A tyrosine sits on a loop at one end of the binding site on our target, a bacterial DUF3800 domain-containing protein. The rest of the site is mostly helical, and a 70-residue minibinder meets it with its second and third helices. The structures and changes in binding described here all come from computation, not experiment.

Target sequence: MAYIFMDESGCLGFNFSKPKTSKHFIISFLFCTNKRPIEKVVKKIFQSFPQKERKSCSGVLHCNKESPKTRIKLFNSLKELEITVMFIRLNKNKVYTNLHNEKPVLYNYVTNILLDRIFSKKLIPTNEKIFLIASRRETNYFLNENFKNYIKSKNHADIEVIIKTPAQEKALQAADFISWAAFRKYERNDESYYTLIKKLIIEDCPLFG

Starting binder: GLDERVEATLAVLEKERDIAAEQKDKDKLVEVQRVATRIVNGLPLKQSTQKKLFDFIDETMAILVELNEQ

A model of the two together, with the target as the first chain:
Amino acid sequence: MAYIFMDESGCLGFNFSKPKTSKHFIISFLFCTNKRPIEKVVKKIFQSFPQKERKSCSGVLHCNKESPKTRIKLFNSLKELEITVMFIRLNKNKVYTNLHNEKPVLYNYVTNILLDRIFSKKLIPTNEKIFLIASRRETNYFLNENFKNYIKSKNHADIEVIIKTPAQEKALQAADFISWAAFRKYERNDESYYTLIKKLIIEDCPLFG
Amino acid sequence: GLDERVEATLAVLEKERDIAAEQKDKDKLVEVQRVATRIVNGLPLKQSTQKKLFDFIDETMAILVELNEQ
């Protein structure tokens, strides 16, 4: 069996006058056939914290809250693993105005474009079951079921979609760091973390330019 | 039954989409996509019928993407 750990960065809000509205929306895939090495990296980084700090962070790493030293340590550990990374980024200022209210459709479409590219280019094996483990911000049951049914309908491979939190799945904490590195590069013009994992990145796809 | 009636509605939506695509009518394209989205989310359809609706939604999105590049 194989795993895709999925995370998102940026937002699908289109009010660019607000400071929290990102220019990009990025979907990140972390692919592996064995998740245990990733789990060990995350665990080792967390265990390197003083006990007081470990208790205050509730056992979960959040890239945006970690020190530069911790980020570099985790990225350097990840780059030595048998994993691959794939991105798709939506340039939001190029999206037709009437689509701005169709967030679930945009989400599904962007996700499927990355899946299409992965399978058409044969970037990962398709002869075994794939668990797509997603860290989605969406909590509405019907919208999450829509996403699961949508992915299933595309018949790319034997894919099972499972929605989990980073607390429930350590590899999603690693996906959070990877997604954050892409966000820093494209949204903040800071590629320093992206560069640390560049050899893992087999696809970095722009949508709408 | 329900699935057959939805598939008949989808055939009408497909004709409307094709006309709107030829006319480059982006607003109508979003409208037919929205109707299909409401159907797939709101009715207890067979998986094969759901797939047809999701495929229609994605095909309509691809047309919108292509028109946006022009």

That tyrosine is the target's Y96. At the start, binder helix 2 meets target Y96, N98 and E102, while helix 3 lies across hydrophobic L99, V105 and Y109 and reaches Y150 and K154. Each variant below puts one mutation into the parent sequence, meaning the best design so far.

## V to R at position 65

With V to R at position 65, the binder is predicted to engage the target less well than the parent sequence does. This helix 3 valine rests against target Y109 and F208. Arginine keeps F208, adds L207 and hydrogen bonds to the P206 backbone, but it leaves Y109 and brings a positive charge near target R117. Repulsion may outweigh the gains, and valine stays.

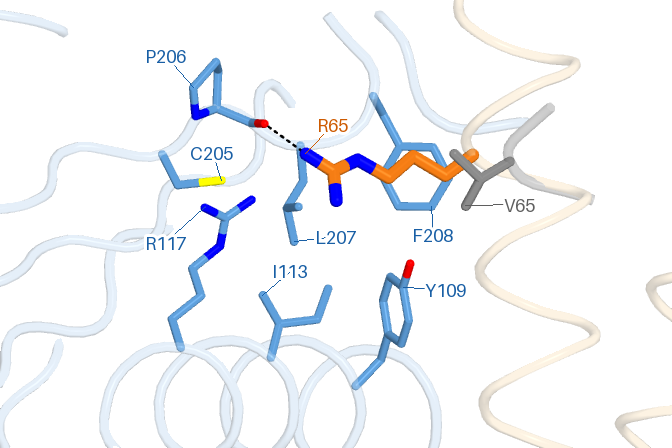
V to R at position 65, with the old side chain gray, the new one orange, and target residues including Y109, R117 and F208 blue. Each close-up shows one of several predicted models, with close polar atoms joined by dashes; only those that persist from model to model count as bonds in the text.

## D to N at position 27

Predicted affinity is about level for D to N at position 27, in helix 2. Both side chains hydrogen bond to target Y96 and N98, which suggests that the negative charge is dispensable. The parent sequence keeps aspartate.

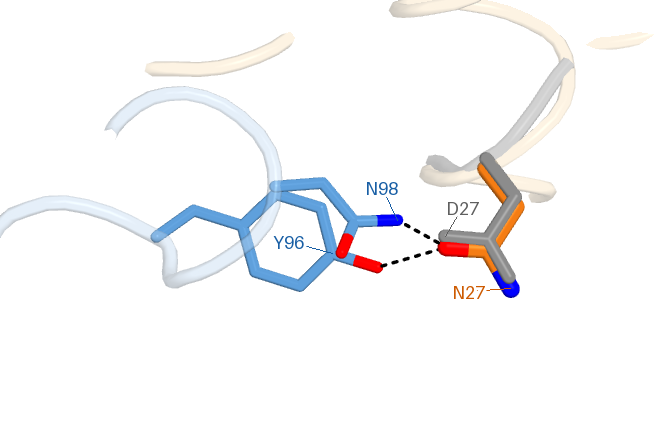
D to N at position 27, beside target Y96 and N98.

## N to S at position 68

After N to S at position 68, the complex is expected to form more readily. Near the end of helix 3, asparagine hydrogen bonds to the backbone of target K94, whereas serine sits against target F208. Binder D58 also gains contact with target Y109, though binder F54 loses N146. The smaller residue may let the helix settle better, and it is carried forward.

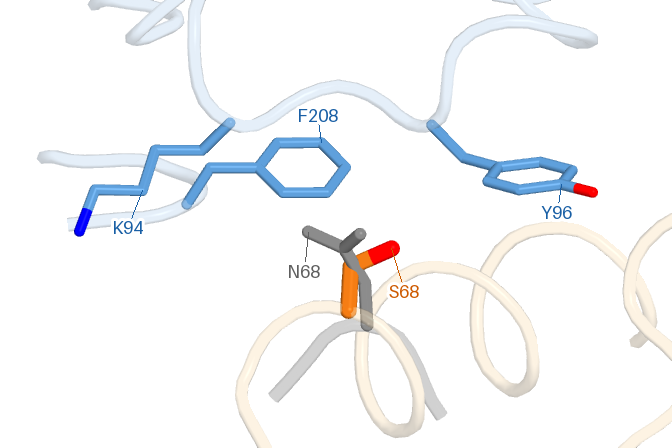
N to S at position 68, with target K94, Y96 and F208.

## I to N at position 57

Modelled on the new parent sequence, I to N at position 57 looks like a major downgrade. Isoleucine on helix 3 covers target V105, a natural pairing of hydrophobic side chains. The variant cannot be placed reliably on the target, so its contacts are unknown, but a polar amide probably suits that surface poorly. Isoleucine stays.

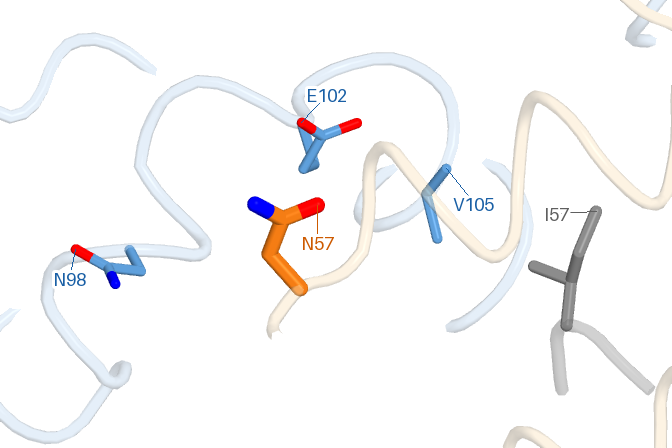
I to N at position 57, laid onto the parent sequence's pose near target N98, E102 and V105.

## D to Y at position 27

Carrying D to Y at position 27, the binder is predicted to hold the target much as before. Tyrosine only grazes target Y96 and N98, giving up aspartate's hydrogen bonds. Those bonds apparently add little, perhaps because water can satisfy the same groups. The mutation is set aside.

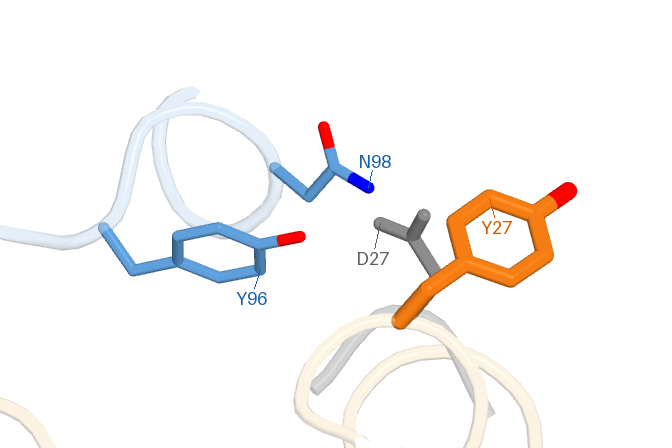
D to Y at position 27, next to target Y96 and N98.

## L to W at position 64

With L to W at position 64, modelled engagement is far worse than for the parent sequence. This helix 3 leucine leans on target L99, and tryptophan reaches Y96 and F208 as well. However, binder M61 loses target L106, and binder D58 loses target Y109. The bulky ring may prop its neighbours away from the surface, and leucine is kept.

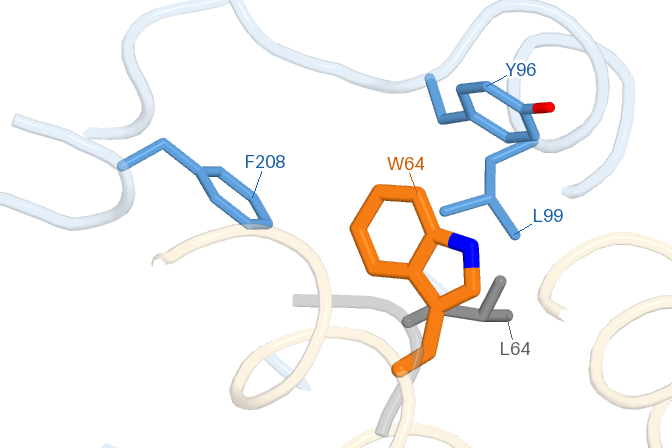
L to W at position 64, among target Y96, L99 and F208.

## A to K at position 62

A to K at position 62 leaves computed affinity essentially flat. Either residue only brushes target Y109, so this helix 3 position seems peripheral enough to tolerate a long, charged side chain. Alanine remains.

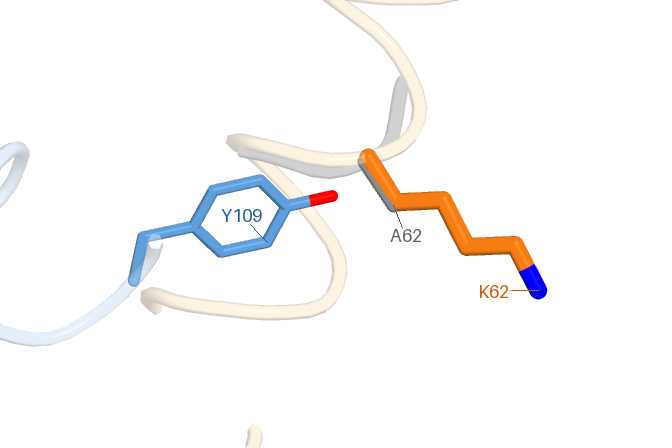
A to K at position 62, near target Y109.

## F to D at position 54

After F to D at position 54, the complex is predicted to form much less readily. The helix 3 phenylalanine lies against target N149, Y150 and S153. Aspartate still touches Y150 and even hydrogen bonds to S153, but binder I57 loses target V105. Stripping water from a charged group likely costs more than the new bond repays. Phenylalanine stays.

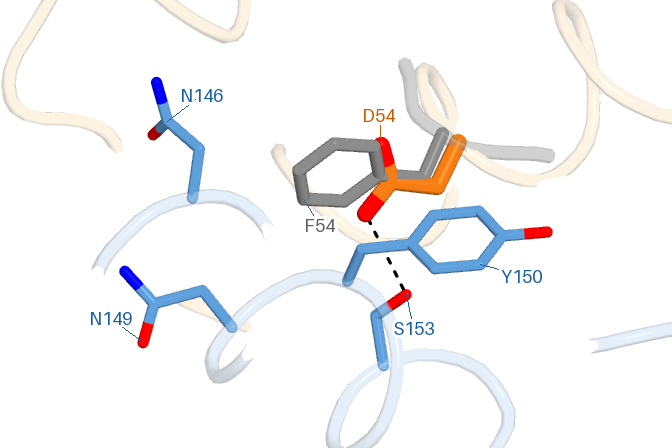
F to D at position 54, facing target N146, N149, Y150 and S153.

## S to F at position 68

In the calculations, S to F at position 68 looks like a step down. The ring trades serine's contact with target F208 for V95, Y96 and L99. Meanwhile binder M61 loses target V105 and L106, and binder D58 loses target Y109. As at position 64, bulk seems to disturb packing further along the helix. Serine is retained.

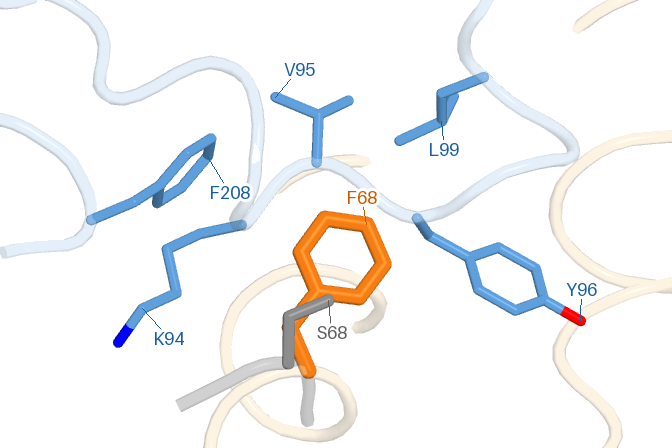
S to F at position 68, with target V95, Y96, L99 and F208.

## F to V at position 54

Given F to V at position 54, the binder is expected to bind about as tightly as before. Valine keeps target Y150 and touches K154 in place of N149 and S153, while binder V65 shifts from target Y109 to L207. Set beside the aspartate variant, this suggests that being nonpolar matters more here than being aromatic. The parent sequence is unchanged.

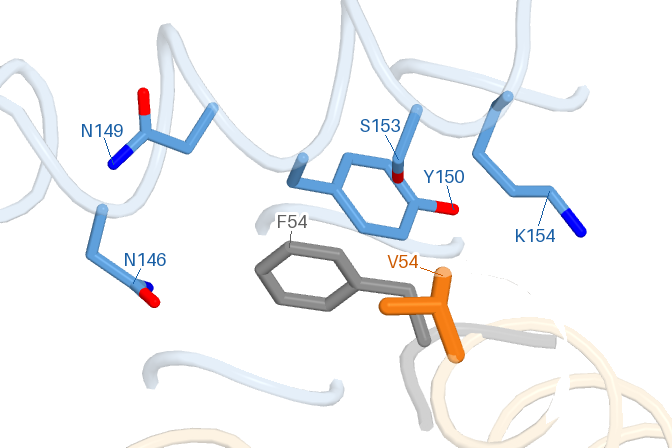
F to V at position 54, alongside target N149, Y150, S153 and K154.

## K to W at position 26

With K to W at position 26, predicted engagement falls below that of the parent sequence. Both side chains reach from helix 2 to lie against target Y96, so the contacts do not explain the drop. Tryptophan is not adopted.

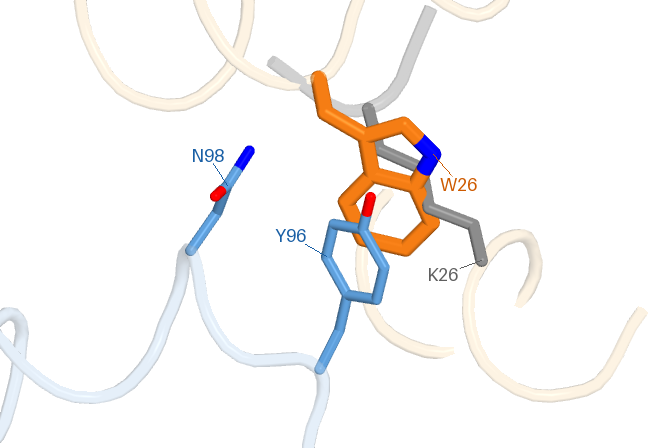
K to W at position 26, by target Y96 and N98.

## T to I at position 60

Computed affinity goes up for T to I at position 60. Neither residue makes lasting contact with the target, and binder V65 actually loses target Y109, so the interface offers no explanation. Isoleucine generally suits helices better than threonine and might stabilize helix 3. It joins the parent sequence.

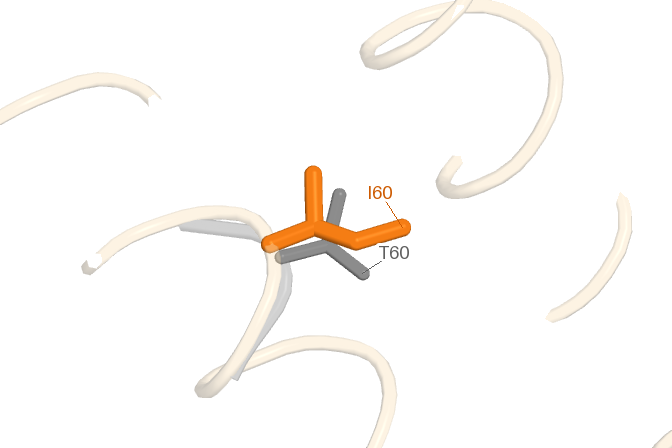
T to I at position 60, with no target residue close enough to draw.

## K to I at position 26

After K to I at position 26, the complex is predicted to form more readily. Isoleucine, like lysine, rests on target Y96, but the tyrosine's other partners change: it loses binder D27 and V30 and gains binder L64 and S68, including a hydrogen bond to the serine's backbone. A compact hydrophobic side chain may allow a fit that lysine and tryptophan do not. This mutation is carried forward.

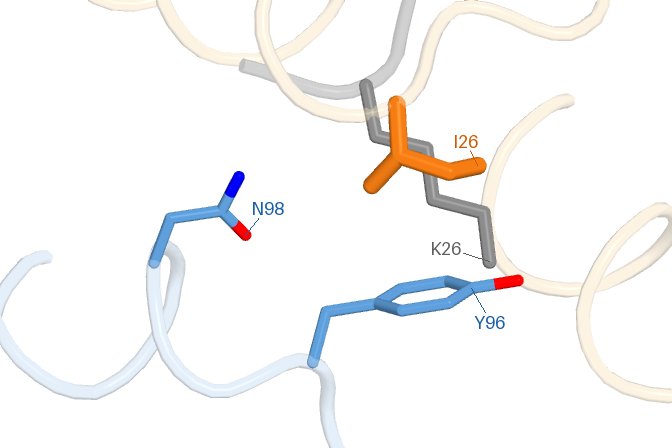
K to I at position 26, beside target Y96 and N98.

## M to L at position 61

In the model, M to L at position 61 looks like a wash. This helix 3 methionine spans target L99, V105, L106, Y109 and F208. Leucine holds on to L99, V105 and Y109, and binder Q33 picks up V105. Covering the middle of this hydrophobic patch may be enough. Methionine stays.

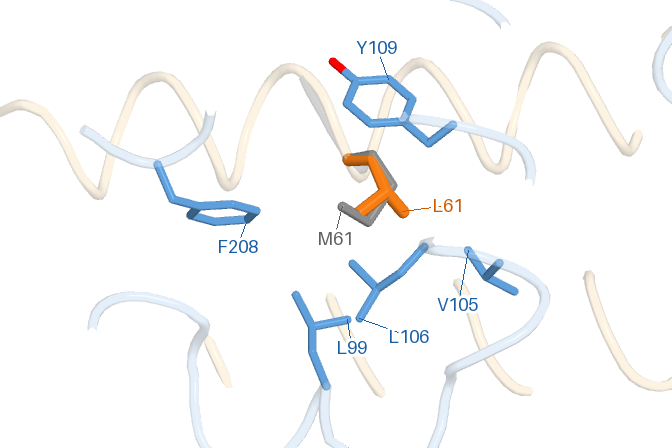
M to L at position 61, amid target L99, V105, L106, Y109 and F208.

## S to D at position 68

Once it carries S to D at position 68, the binder is predicted to hold the target more loosely. Aspartate preserves the backbone hydrogen bond to target Y96 and the packing against Y96 and F208, so lost contacts cannot account for this. A charge may be unwelcome beside those aromatic rings. Serine is kept.

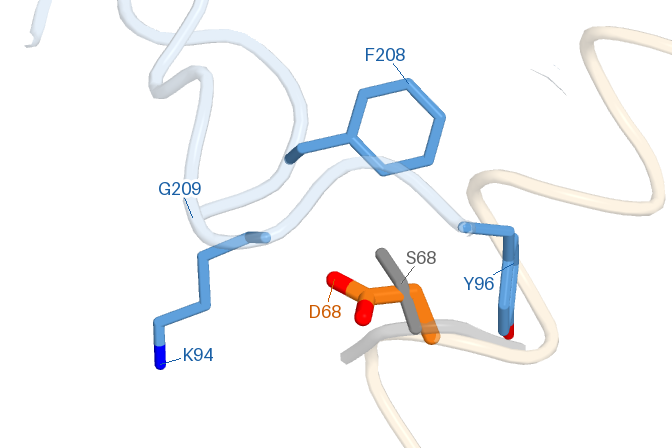
S to D at position 68, near target K94, Y96, F208 and G209.

## The resulting design

The best design combines N to S at position 68, T to I at position 60 and K to I at position 26. It is predicted to bind far better than the starting binder, and its interface is modelled with confidence.

Final binder: GLDERVEATLAVLEKERDIAAEQKDIDKLVEVQRVATRIVNGLPLKQSTQKKLFDFIDEIMAILVELSEQ

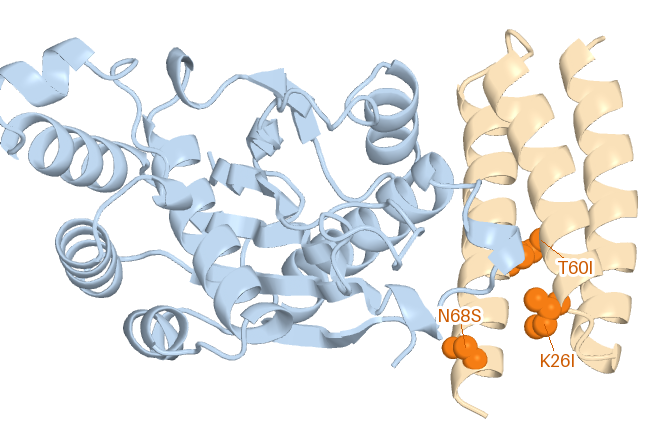
The whole final complex, with the target pale blue, the binder pale orange and the side chains that differ from the start as orange spheres.

## What this target wants

The predictions favor a hydrophobic face on binder helix 3, where I57, M61, L64 and V65 cover the target patch around L99, V105, Y109 and F208. Leucine also serves at binder position 61, and either phenylalanine or valine suits position 54, against target Y150. Around target Y96, they favor isoleucine at binder position 26 and a small, neutral serine at 68. Isoleucine is also preferred at 60, away from direct contact, while 27 and 62 tolerate the mutations tried.

Modelled salt bridges flank this face, from binder R34 to target E102 and from binder D55 and D58 to target K154, though no variant tests them. The predictions argue against large aromatics at binder positions 26, 64 and 68, aspartate at 54 or 68, a polar amide at 57, and arginine at 65, close to the target's own R117.